# Side-chain recognition between a minibinder and a molybdopterin synthase sulfur carrier subunit

Target, the molybdopterin synthase sulfur carrier subunit from Paenibacillus: MIRVLYFAGLRDLTGKAEELIDRPEWTVRELIDWAKAVYPEFHRTVFVAVNEEYAQQEHVILAGDTIAMIPPVSGG

Starting design, a minibinder of 91 residues: PPEDEGLSPEQRAARAAARRLRDRYYTRATRLLLEDRAQEAYAFFLPYSKEVQKDDSLSPSLKEEVRLLGELLAEYAEEQRKREAAERAAQ

Predicted starting complex, target first:
Amino acid sequence: MIRVLYFAGLRDLTGKAEELIDRPEWTVRELIDWAKAVYPEFHRTVFVAVNEEYAQQEHVILAGDTIAMIPPVSGG
Amino acid sequence: PPEDEGLSPEQRAARAAARRLRDRYYTRATRLLLEDRAQEAYAFFLPYSKEVQKDDSLSPSLKEEVRLLGELLAEYAEEQRKREAAERAAQ
């Protein structure tokens, strides 16, 4: 299980502050693509931190990781 | 990285070091932001962003990334400032 945290307008867009997903070994890019497929208005660039550290889009997410998705405030 | 093609080994090493430094600043700024300390995150990040923008030896993509995070942090910091000002006015 991985834990995804939604910030600012993403909370309203998803209807949740966090989500548990049973998809270890996804890359950050794959997680973002999944979110865009599940939430129709999830089309924005987001800043992503894995376990409170900057992560490239090719970073492989491991079980137990926490992923923060942080969007621009004004474009929310 | 493609934008480092044609650079000397010394220049490529400097570019890699700059990316590692960016990662450290990004990590601390995001930790502060996640703790609802956006004004502190922005204050911490701003001097670094200013130095990055002045350094013409850094990659254009790194300079753009740093500029964008700085703008994002400024937005979160301003929202925190407005919220706190509104709370004071209501007391």

The site on the target comprised the strand residues F7, F47, A49, A68 and I70, the loop residues A8, E52, E53, Y54, Q56, P71 and P72, and the helical residues V73 and S74. Every structure and binding outcome described here was computed rather than measured.

Each mutant was made from the current lead, the best design up to that point, and ranked against it. The first lead was the starting design, which could not be placed on the target with confidence.

Mutant 1. The best guess from the prediction was that L69R left binding unchanged. In the mutant, R69 of binder helix 3 lay against target F47, as the long arginine side chain can do with an aromatic ring. The starting design offered no reliable leucine contacts for comparison, and the edit was not kept.

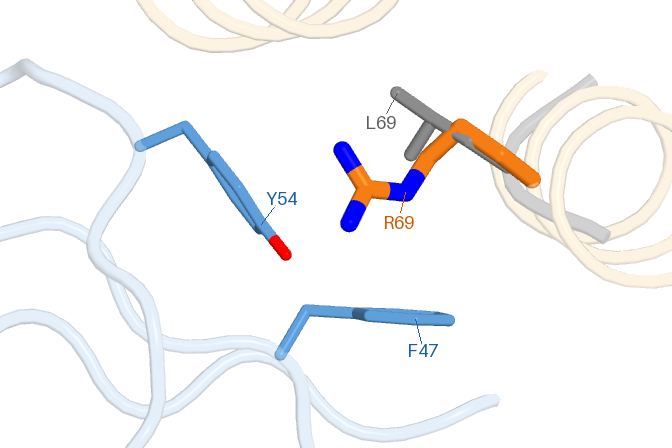
L69R beside target F47 and Y54, with the old side chain in gray, the new one in orange and target residues in blue. The close-ups each come from a single predicted structure, whose polar contacts are dashed; the discussion ignores those that don't recur across predictions.

Mutant 2. For this binder, E79D was predicted to be binding-neutral. The edit shortened an acidic side chain of helix 3 by one methylene group and preserved its charge. Neither version settled convincingly on the target, so contacts could not explain the result. E79 stayed.

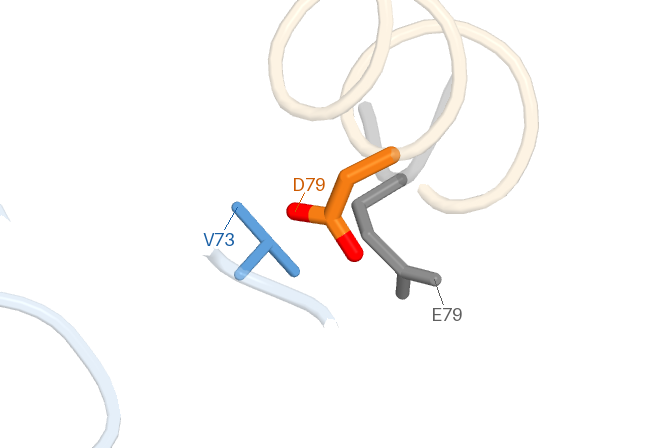
E79D with target V73.

Mutant 3. After L34R, the binder was expected to bind more loosely. A compact hydrophobic residue of helix 1 had become long and positively charged. The position may have needed a nonpolar surface, although no dependable complex was available before or after the edit to show this. Leucine was retained.

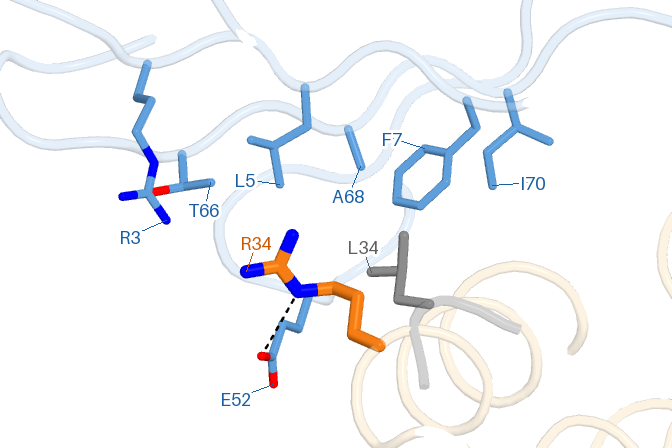
L34R among target residues including F7, E52, A68 and I70.

Mutant 4. Given Y76D, predicted binding to the target dropped. Helix 3 gave up a broad aromatic ring for a short carboxylate, which offers little packing surface and is costly to bury. Either property could have mattered, but the binder's placement remained uncertain. The edit was discarded.

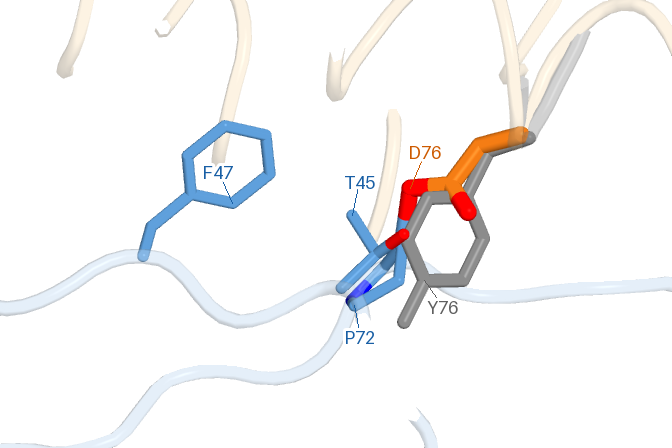
Y76D with target T45, F47 and P72, the old binder laid onto the new pose.

Mutant 5. The computed binding call for L34E was a loss. Again there were no trustworthy contacts to compare. Since charges of both signs had fared worse than leucine at this helix 1 position, lost hydrophobic character was a likelier cause than a particular charge repulsion. The starting design remained the current lead.

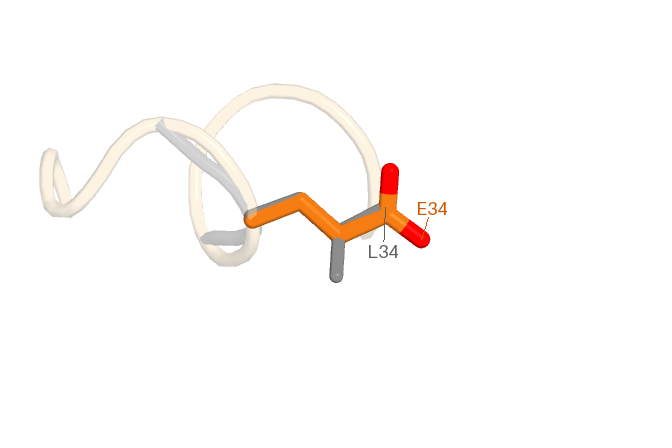
L34E, with the old binder laid onto the new pose and no target residue near enough to be drawn.

Mutant 6. The prediction suggested that T30I strengthened binding. The binder now took up a defined position, with I30 of helix 1 resting on target Y54. Isoleucine keeps the branched shape of threonine but replaces its hydroxyl with hydrocarbon, which probably made it a better partner for the aromatic ring. This mutant became the current lead.

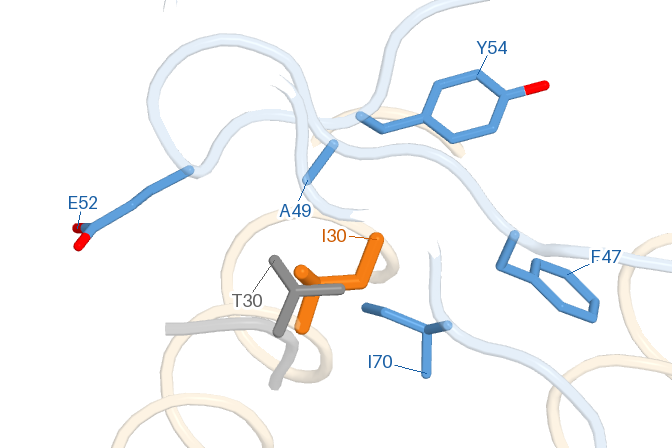
T30I with target F47, A49, E52, Y54 and I70.

Mutant 7. For this binder, E75L greatly hindered predicted binding. In the current lead, E75 of helix 3 had lain against target V73 and formed a hydrogen bond to its backbone. With leucine, the complex was no longer well defined. A branched, wholly nonpolar side chain may have been ill suited to a place beside exposed backbone groups. E75 was kept.

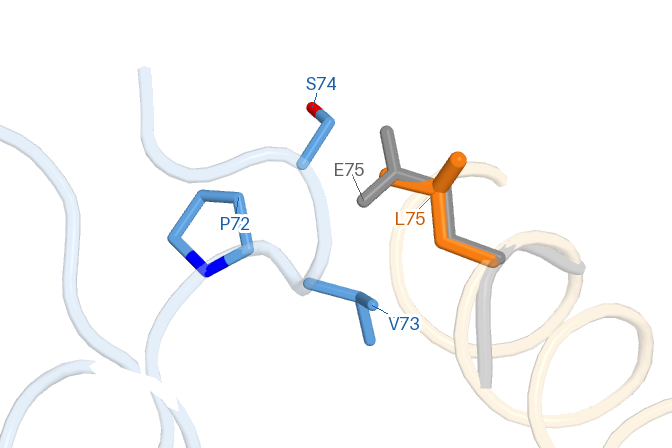
E75L with target P72, V73 and S74, the mutant laid onto the earlier design's pose.

Mutant 8. After L33Y, the modelled binder held the target more loosely. L33 of helix 1 had touched target I70, and tyrosine reached both I70 and F7. In helix 3, however, binder L72 lost contact with target F47 and I70, and binder E75 lost its hydrogen bond to target V73. The larger ring appeared to gain local packing at the expense of the fit elsewhere, and it was not adopted.

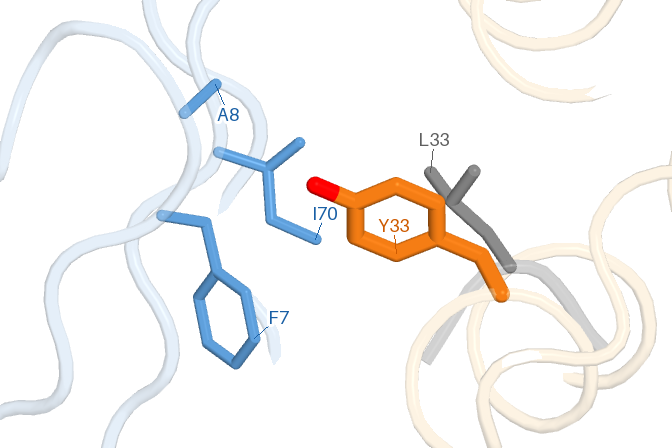
L33Y with target F7, A8 and I70.

Mutant 9. Given R37E, computed binding stayed level. This binder loop position made no persistent contact with the target as either arginine or glutamate, which probably explained why even a charge reversal was tolerated. The current lead was unchanged.

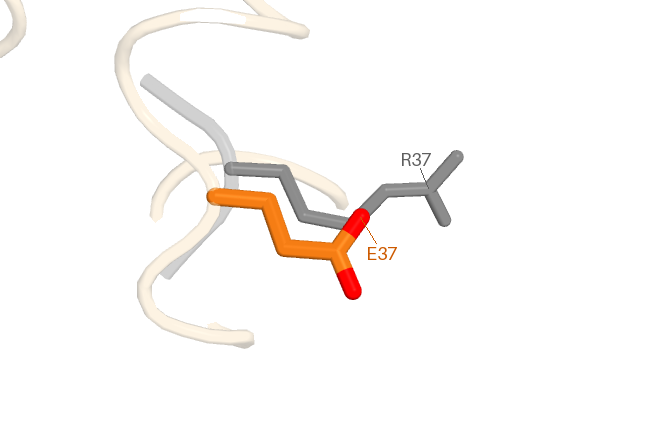
R37E, with no target residue close enough to be drawn.

Mutant 10. The predicted binding call for Y76R was a large loss. Y76 of helix 3 had packed against target I70 and V73 while hydrogen bonding to the backbone of P71. The arginine mutant had no reliable placement. Together with Y76D, this suggested that a charged side chain could not replace an aromatic ring tipped with a hydroxyl. Tyrosine stayed.

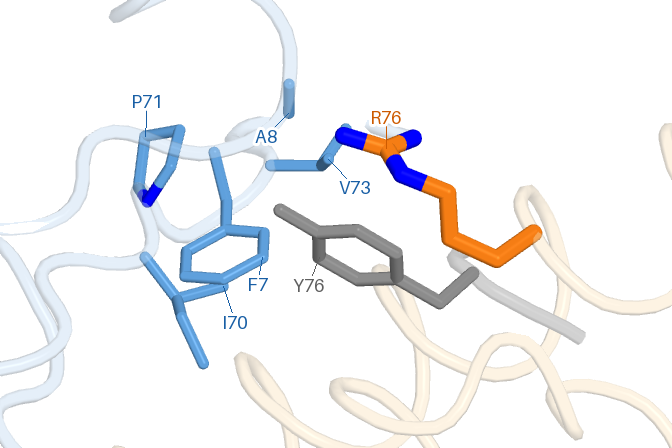
Y76R with target F7, A8, I70, P71 and V73.

Mutant 11. By the computed estimate, Y26M strengthened binding greatly. Y26 of helix 1 had contacted target F47 and Y54, whereas methionine contacted only Y54. Elsewhere, binder E65 gained a hydrogen bond to target Y54 and binder L72 reached target P72, although binder L33 parted from target I70. The slimmer, more flexible side chain may have let helix 3 seat better. The edit joined T30I in the current lead.

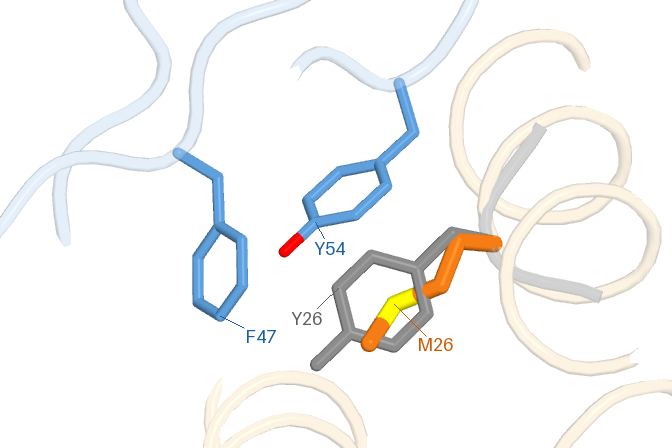
Y26M with target F47 and Y54.

Mutant 12. For this binder, T27I was predicted to hinder binding severely. T27 of helix 1 had lain against target E53 and hydrogen bonded to the backbone of Y54. With isoleucine, no convincing complex emerged. The same exchange had helped at position 30, but here it probably removed a hydroxyl that had a partner and put extra hydrocarbon beside an acidic loop. T27 was retained.

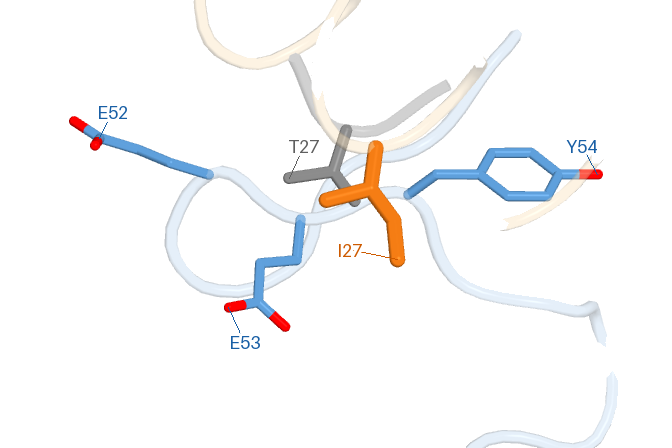
T27I with target E52, E53 and Y54.

Mutant 13. After E51R, the binder was expected to bind as before. Position 51 lay in binder helix 2, and neither side chain engaged the target consistently. Both are comfortable in a helix and in water, so the exchange presumably cost little. It was not carried forward.

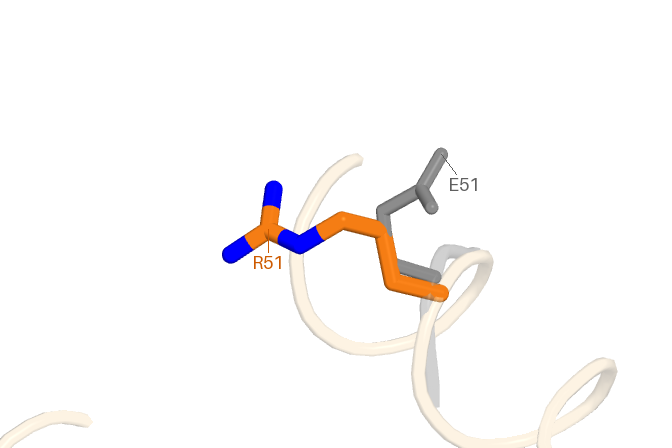
E51R, with no target residue within drawing distance.

Mutant 14. Given E75K, predicted binding stayed level. Lysine kept the contact with target V73 but lacked glutamate's hydrogen bond to its backbone, while binder L33 gained a contact with target F7. That bond therefore seemed dispensable in this lead. The contrast with E75L suggested a preference for a long side chain with a polar tip, although leucine had been tried before Y26M was present. E75 remained.

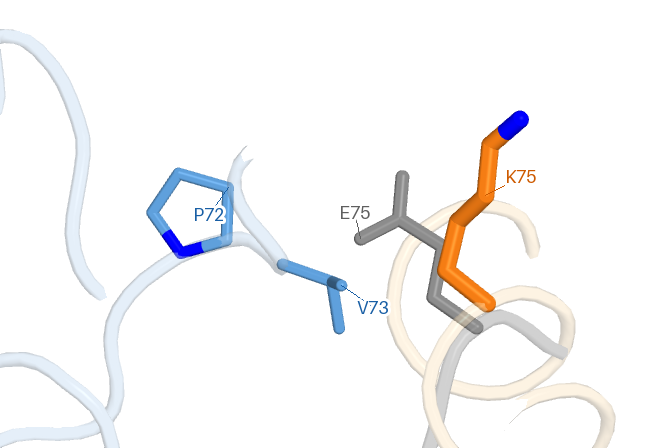
E75K with target P72 and V73.

Mutant 15. The computed binding call for D23I was no change. D23 of helix 1 had only grazed target Y54. Isoleucine packed against that residue, and binder R22 gained a hydrogen bond to target Q56. The contacts did not explain why these additions brought no benefit, and the edit was set aside.

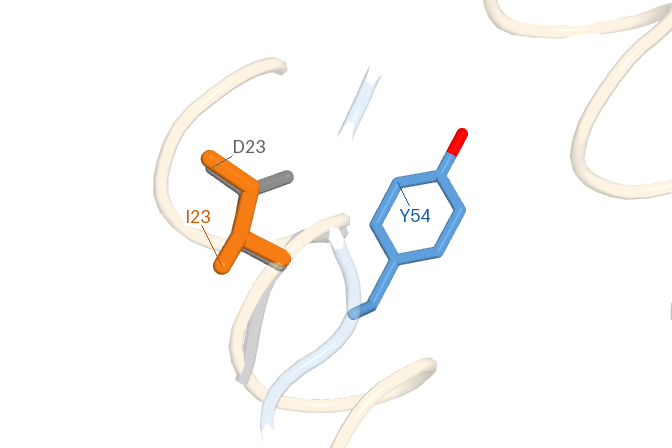
D23I with target Y54.

Mutant 16. As far as the prediction could tell, L72M left binding unchanged. Leucine and methionine at this helix 3 position both rested on target F47, I70 and P72. The patch apparently accepted either a branched or an unbranched nonpolar side chain of about this size. The current lead kept leucine.

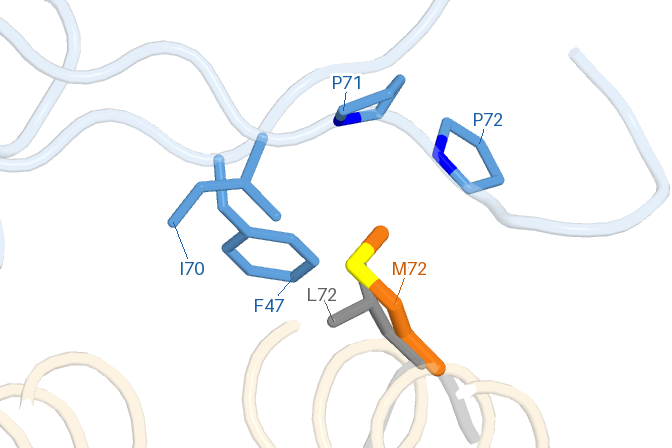
L72M with target F47, I70, P71 and P72.

Mutant 17. For this binder, L69F helped predicted binding. Both side chains met target F47 from helix 3, but phenylalanine offered a ring-to-ring contact. Binder I30 gained target A49, and binder L33 regained target I70. Binder L34 exchanged target A68 and I70 for E52, and binder L68 left target F47. The benefit could have come from the aromatic pairing, the wider repacking or both. This mutant became the current lead.

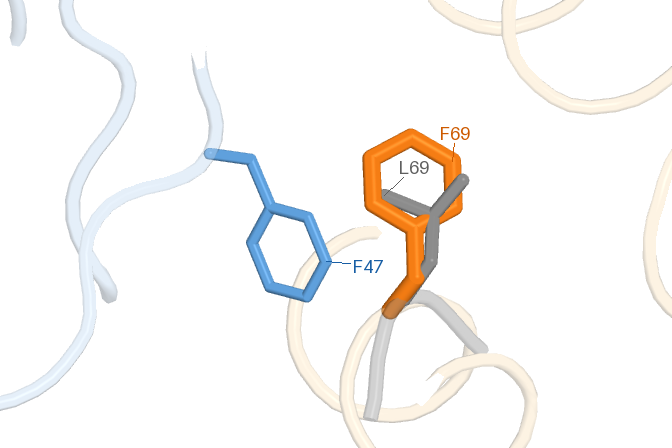
L69F with target F47.

Mutant 18. After L21E, the modelled binder bound about as before. Although position 21 belonged to helix 1, neither residue there had a lasting contact with the target. That probably distinguished it from binder position 34, where the same exchange had been unfavorable. The edit was not kept.

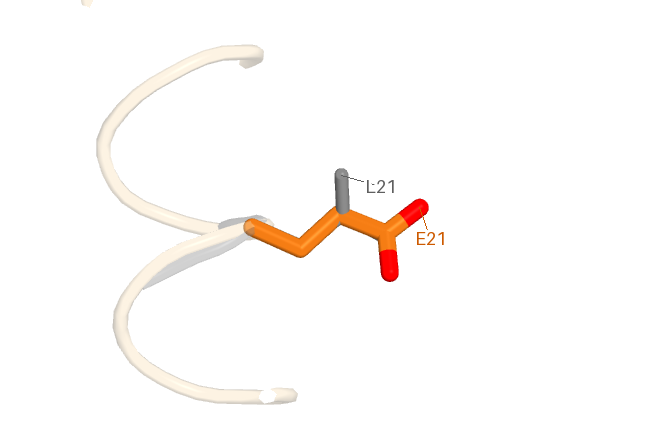
L21E, with no target residue near enough to appear.

Mutant 19. Given R31K, computed binding stayed level. R31 of helix 1 had packed against target E52, hydrogen bonded to its backbone and formed a salt bridge with target E53. Lysine retained only the packing. The polar interactions may have contributed little net energy, as is common where water competes for them. R31 stayed.

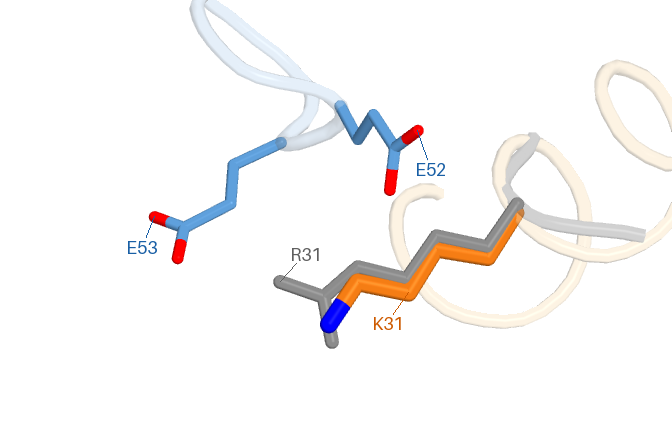
R31K with target E52 and E53.

The best design overall was mutant 17, which carried Y26M/T30I/L69F. It ranked far above the starting design in predicted binding, and its interface was modelled with confidence.

Final sequence: PPEDEGLSPEQRAARAAARRLRDRYMTRAIRLLLEDRAQEAYAFFLPYSKEVQKDDSLSPSLKEEVRLFGELLAEYAEEQRKREAAERAAQ

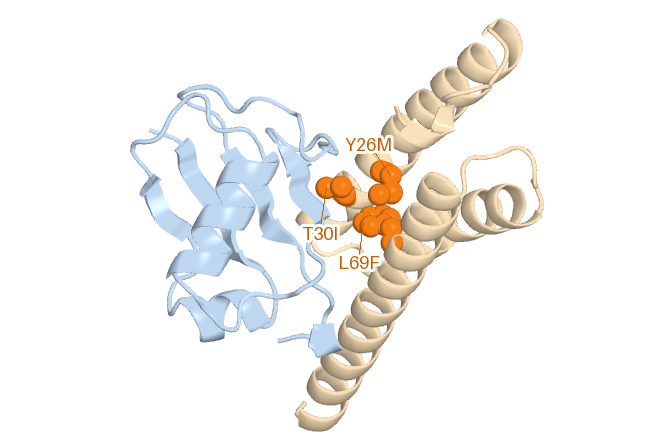
The whole final complex, with the target in pale blue, the binder in pale orange and the side chains of Y26M/T30I/L69F as orange spheres.

The predictions favored a binder that covered target F47, Y54 and I70 with nonpolar side chains from helices 1 and 3. On the binder, this meant flexible methionine rather than tyrosine at 26, isoleucine rather than threonine at 30, and phenylalanine at 69 against target F47. Leucine or methionine served at binder position 72, and leucine was preferred to the alternatives tried at 33 and 34.

Around that patch, the predictions favored hydroxyl-bearing residues that reached the target backbone: binder T27 at target Y54, and binder Y76 at target P71, with its ring against I70 and V73. Binder position 75 accepted a long side chain of either charge, and 31 accepted arginine or lysine. Binder E65 hydrogen bonded to target Y54 and Q56 in the final model, but was never varied.

The changes to avoid, on the computed evidence, were a charge at binder position 34 or 76, an aliphatic replacement at 27 or 75, and a bulky ring at 33. Charge changes away from the interface, at 21, 37 and 51, made no appreciable difference. Added contacts alone did not ensure better predicted binding, which seemed to depend on how well both helices fitted the site together.